# Swapping side chains in a minibinder against diguanylate cyclase

The target is a diguanylate cyclase from Enterobacterales.

Target sequence: MSFKRSCSLIMLDIDHFKRINDTYGHPTGDRVIRQLSDLCVHSSRKNDLVARLGGEEFAIVMPETKSSEAEKLAERIRRSVEETTILSDDGQPVKWTVSLGVTELVSESVSREIQVSAFVENLFNLPILHFIKQK

Starting binder: MLEIIAMEFSPERGALYLLTAEGTFYVVRTDESEKASPNIVEEYPADLEGVDTPEDAEANQERLIEEVESQ

Nothing here is measured in a lab: structures and outcomes alike are computed predictions.

## 1. T30V+E58R

Q: How does the binder mutant T30V+E58R compare with the starting design?

A: Predicted binding is stronger, so it becomes the incumbent, the design on which further swaps are made. Binder loop residue 30 still rests against target C7, while helix residue 58 has no lasting contact in either form. The pose shifts, giving binder P11 a backbone hydrogen bond to target E108 and bringing binder E12 near that same acidic residue. Valine may suit the fairly nonpolar cysteine better than threonine does, but neither swap is tested alone.

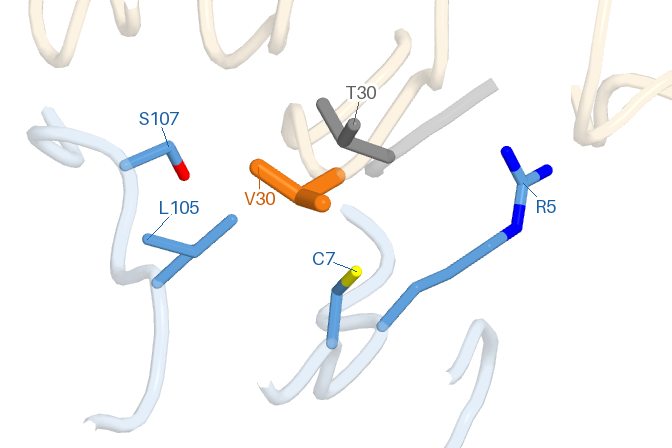
T30V beside target R5, C7, L105 and S107, with the old side chain gray, the new one orange and target residues blue. Here and below, any dashes link polar atoms that lie close in one sampled model; the description keeps to bonds found in a majority of the models.

## 2. P11K

Q: What does the loop swap P11K do?

A: It comes out far behind in the prediction and is dropped. The lysine keeps the backbone bond to target E108 and adds contacts with target V106 and S107, while the pose shifts. A positive charge beside glutamate looks attractive, but this loop may have trouble fitting a long side chain.

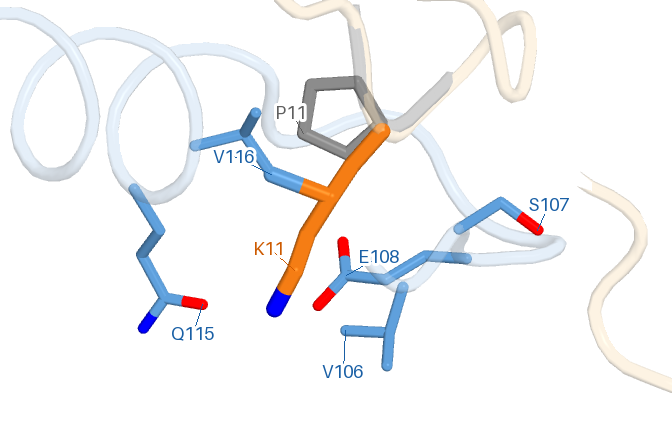
P11K near target V106, S107 and E108, with the old binder laid onto the new pose.

## 3. I40P

Q: How does I40P, in another binder loop, fare?

A: It is more likely to bind, by the model, and becomes the incumbent. Proline keeps isoleucine's contacts with target R5 and E64 but gives up target P63. The pose shifts, and binder E32 now reaches target F3 and K4. Proline's restricted backbone may hold the loop in a useful shape.

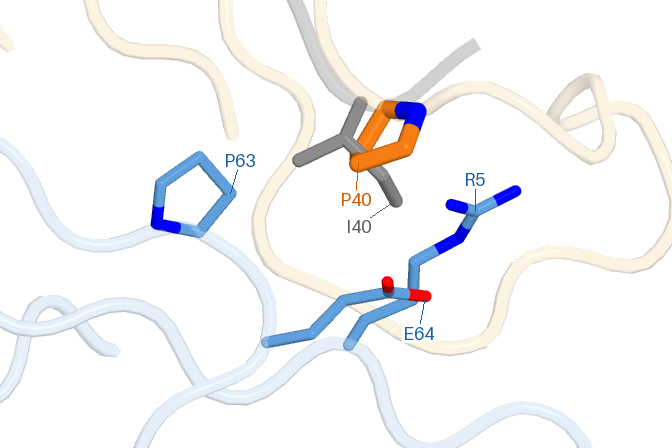
I40P beside target R5, P63 and E64.

## 4. Q61A

Q: What follows from Q61A in the binder's helix?

A: Predicted binding is about the same, and the incumbent stays. Although the pose shifts, neither glutamine nor alanine steadily touches the target, which probably explains the tie.

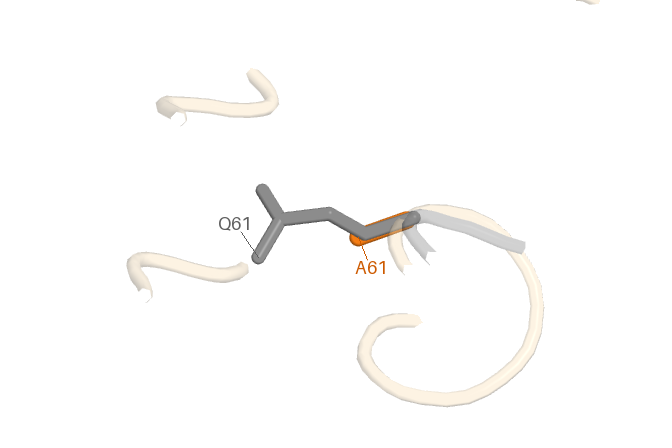
Q61A, with no target residue close enough to draw.

## 5. D31W+A36R

Q: How do the loop swaps D31W+A36R perform?

A: Predicted binding is weaker, so neither is kept. Binder D31 has a hydrogen bond to target R5 involving the backbone; tryptophan loses it and lies against target V106 and S107. Binder residue 36 loses its faint touch on target R5, and the bond from binder P11 to target E108 also goes, as do binder E32's contacts. The loops seem disturbed, though either swap could be responsible.

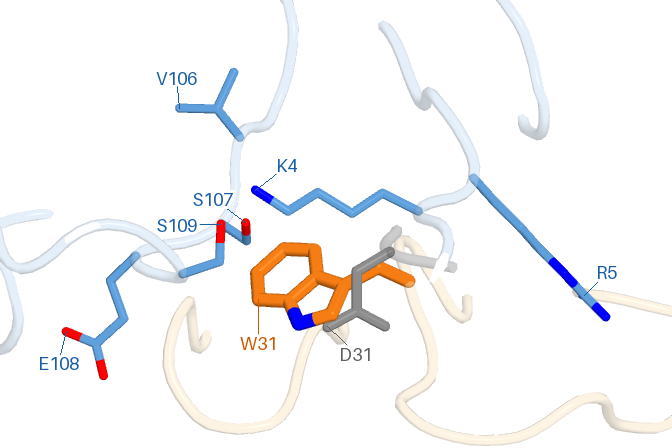
D31W among target R5, V106, S107 and E108.

## 6. M7K

Q: What happens with M7K in the binder's first strand?

A: The prediction is roughly level, and methionine stays. Lysine keeps the contact with target L53 and adds target L123 and F124. Its hydrocarbon stem may stand in for methionine, but the extra contacts bring no evident gain.

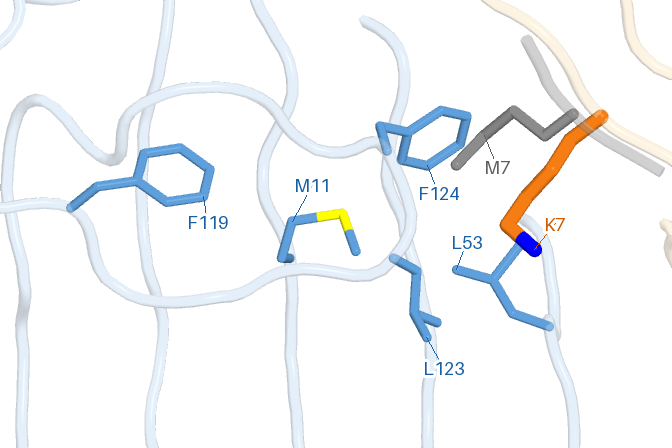
M7K beside target L53, L123 and F124.

## 7. E3F+V28L

Q: Where do the strand swaps E3F+V28L leave the binder?

A: It is far less likely to bind, by the model, and both are discarded. In the incumbent, binder E3 lies against target R52 and binder V28 against target V61. The mutant cannot be placed reliably, so its contacts are unknown. Losing an acid beside arginine or crowding a snug nonpolar site could each be the cause.

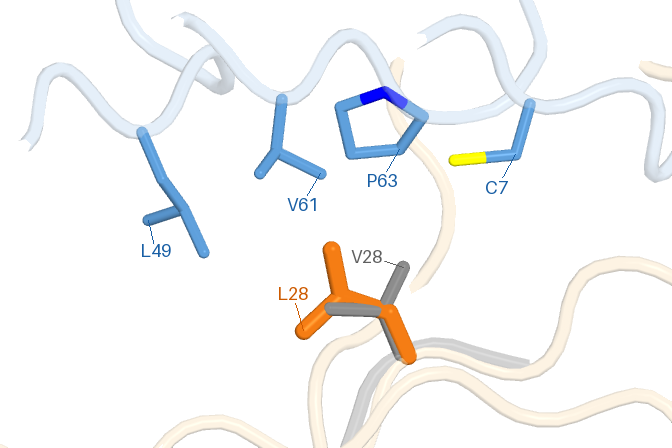
V28L near target V61 and P63, with the mutant laid onto the earlier design's pose.

## 8. P11T+A36E

Q: What is the effect of P11T+A36E?

A: Predicted binding hardly changes, and the incumbent holds. Threonine reproduces proline's packing and backbone bond with target E108, while binder residue 36 still only grazes target R5. Proline is apparently not essential at position 11, where another compact residue can serve.

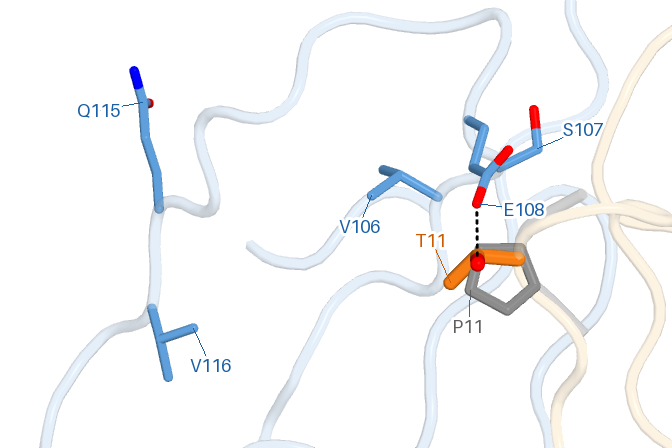
P11T beside target V106, S107 and E108.

## 9. P11N

Q: How does P11N compare with the incumbent?

A: It comes out behind in the prediction and is set aside. Asparagine keeps the backbone bond to target E108 and adds a hydrogen bond to the backbone of target V106. These contacts do not explain the loss, and they show that an added bond need not help.

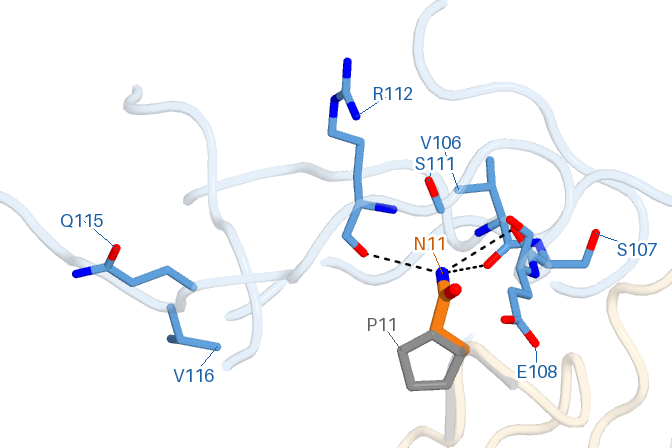
P11N near target V106, S107 and E108.

## 10. L18N+Y26E

Q: What comes of L18N+Y26E, in the binder's second and third strands?

A: Predicted binding is far weaker, and the pair is rejected. Binder L18 originally brushes target L49 and V61, and binder Y26 leans on target L49. The mutant has no dependable pose. Polar side chains probably suit this greasy patch poorly, though the two effects cannot be separated here.

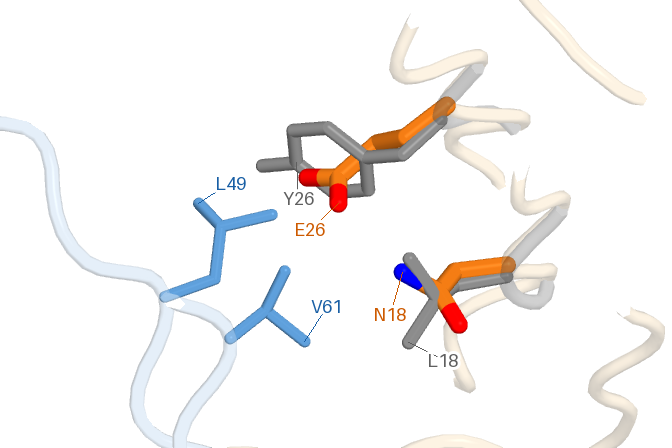
L18N+Y26E by target L49 and V61, with the mutant laid onto the earlier design's pose.

## 11. V41A

Q: How does the binder respond to V41A in its fourth strand?

A: It falls far behind in the prediction, so valine remains. Valine sits against target P63, whereas alanine only skims target L49. Binder V30, D31 and S37 also lose contacts with target L105, S107 and R5, respectively. The valine's bulk may help seat a wider stretch of the interface.

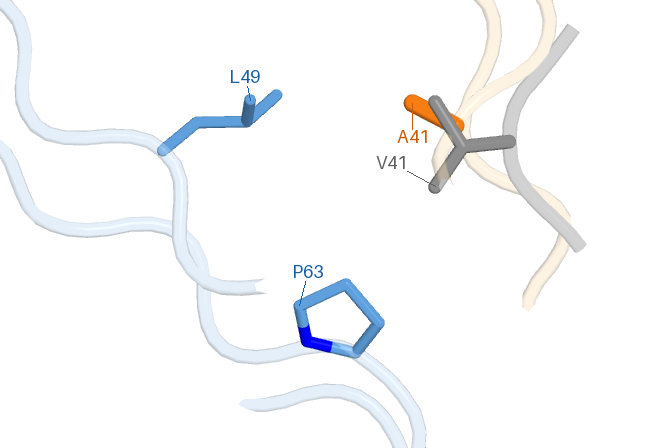
V41A beside target L49 and P63.

## 12. Y26S

Q: What does Y26S do on its own?

A: By the model, this mutant is much less likely to bind, and it is not kept. Serine loses tyrosine's contact with target L49. Binder L2 also comes off that leucine, and binder E3 off target R52. A large side chain covering target L49 thus appears to support the first strand too.

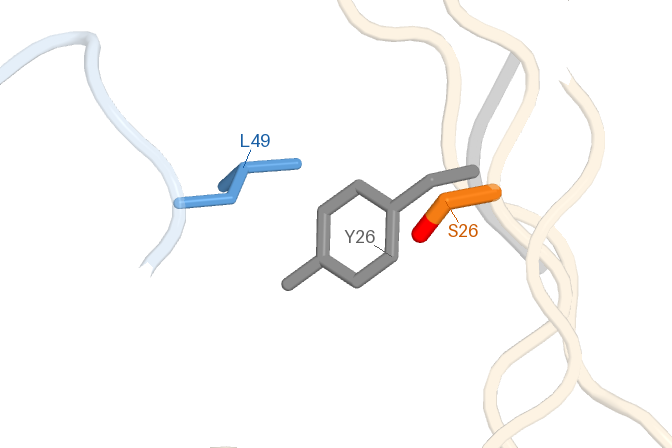
Y26S next to target L49.

## 13. I4V

Q: How does I4V in the first strand turn out?

A: It comes out ahead in the prediction and is the new incumbent. Like isoleucine, valine nestles against target A51 and L53 and shares a backbone hydrogen bond with target R52. Elsewhere, binder D31 leaves target S107. The contacts offer no clear explanation; perhaps the smaller branched residue lets the paired strands settle more comfortably.

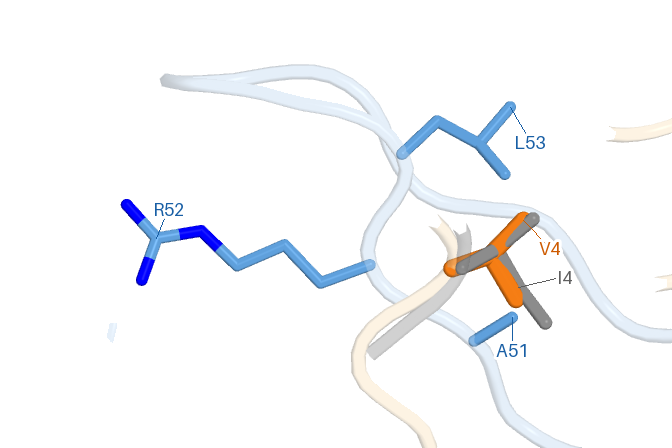
I4V beside target A51, R52 and L53.

## 14. S33T

Q: What results from the loop swap S33T?

A: The prediction is about even, so serine stays. Serine's marginal contact with target R5 is absent with threonine, suggesting that it contributes little.

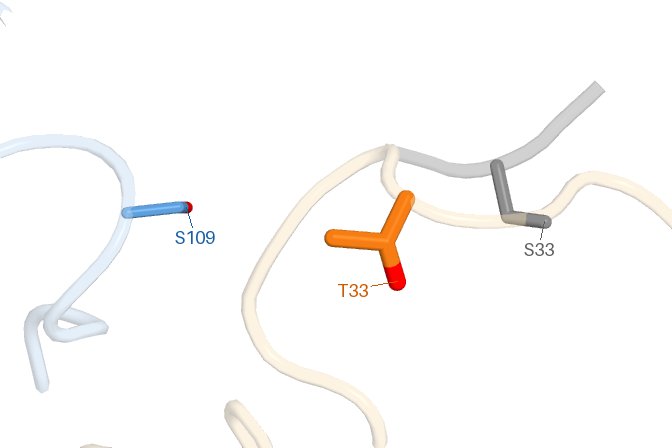
S33T near target S109.

## 15. E3S

Q: How does the first-strand swap E3S fare?

A: Predicted binding is much weaker, and the incumbent stands. Serine loses glutamate's contact with target R52, and the binder adopts a different pose. A long acidic side chain beside arginine may help align the strand, which would also fit the result for E3F+V28L.

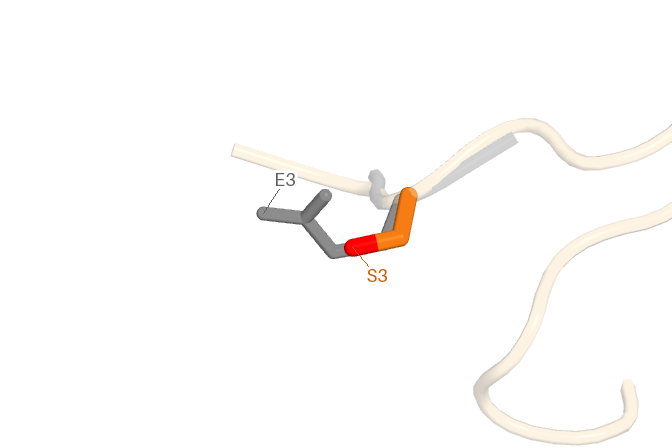
E3S, with the old binder laid onto the new pose and no target residue close enough to draw.

## 16. E32P

Q: What does E32P do in its loop?

A: The mutant is about as likely to bind, by the model, and is not carried forward. Proline keeps the contact with target K4 and adds target V110, while binder D31 regains target S107. Glutamate's charge seems dispensable here, despite the nearby lysine.

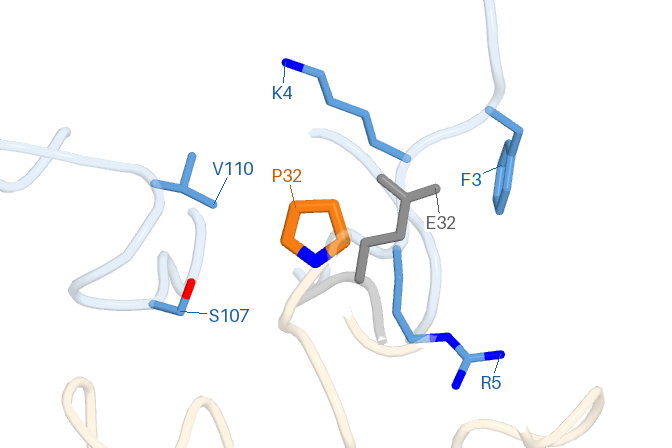
E32P near target K4, S107 and V110.

## 17. E8L+A36R

Q: Where does E8L+A36R place against the incumbent?

A: It lands behind in the prediction and is dropped. Binder strand residue 8 loses a glancing contact with target N125, loop residue 36 loses one with target R5, and the pose shifts. Both mutants containing A36R fall behind, possibly through repulsion from target R5, but that swap is never isolated.

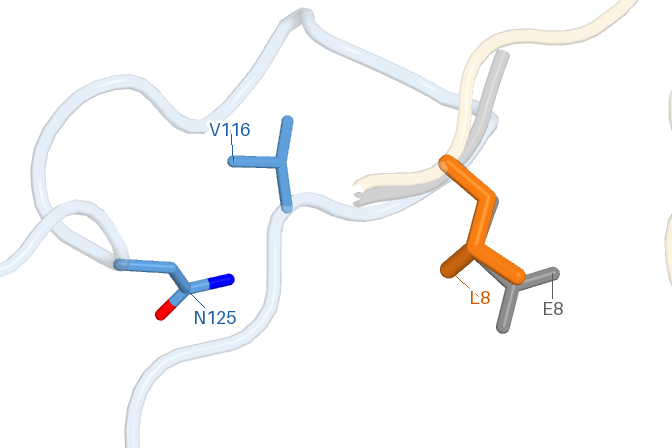
E8L near target V116 and N125.

## 18. S37D

Q: What is the outcome of the loop swap S37D?

A: Predicted binding is essentially unchanged, and serine is retained. Aspartate loses serine's backbone hydrogen bond with target R5, and binder V30 parts from target L105. Neither contact appears decisive.

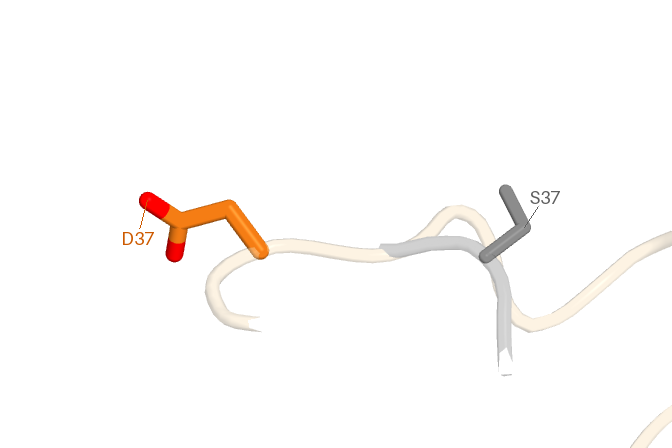
S37D, with the old binder laid onto the new pose and no target residue near enough to show.

## The resulting design

The best design carries I4V+T30V+I40P+E58R. Its predicted binding is far stronger than the starting design's, and its interface is modelled with confidence.

Final binder: MLEVIAMEFSPERGALYLLTAEGTFYVVRVDESEKASPNPVEEYPADLEGVDTPEDARANQERLIEEVESQ

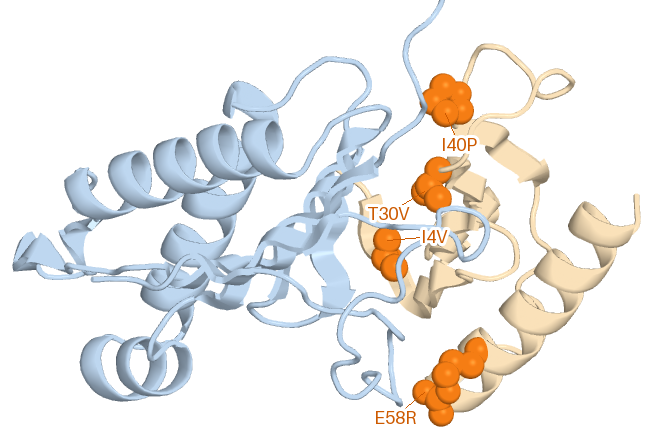
The whole final complex, with the target pale blue, the binder pale orange and side chains that differ from the start as orange spheres.

## What this target wants

The predictions favor a first strand that pairs through binder L2 and V4 with the backbone of target V50 and R52. They prefer glutamate at binder position 3, and valine over isoleucine at 4.

They also favor nonpolar cover over the target's strands: a large residue such as binder Y26 on target L49, and valines at binder 28 and 41 over target V61 and P63. Binder M1, F9 and L16 add packing but are untested.

In the binder's loops, the predictions favor compact proline or threonine at 11, bonded through the backbone to target E108, and proline at 40. Valine at 30 may help, though it arrives together with E58R.

They disfavor shrinking binder residues 3, 26 or 41, making 18 and 26 polar together, and placing lysine or asparagine at 11. Extra contacts alone do not promise stronger predicted binding.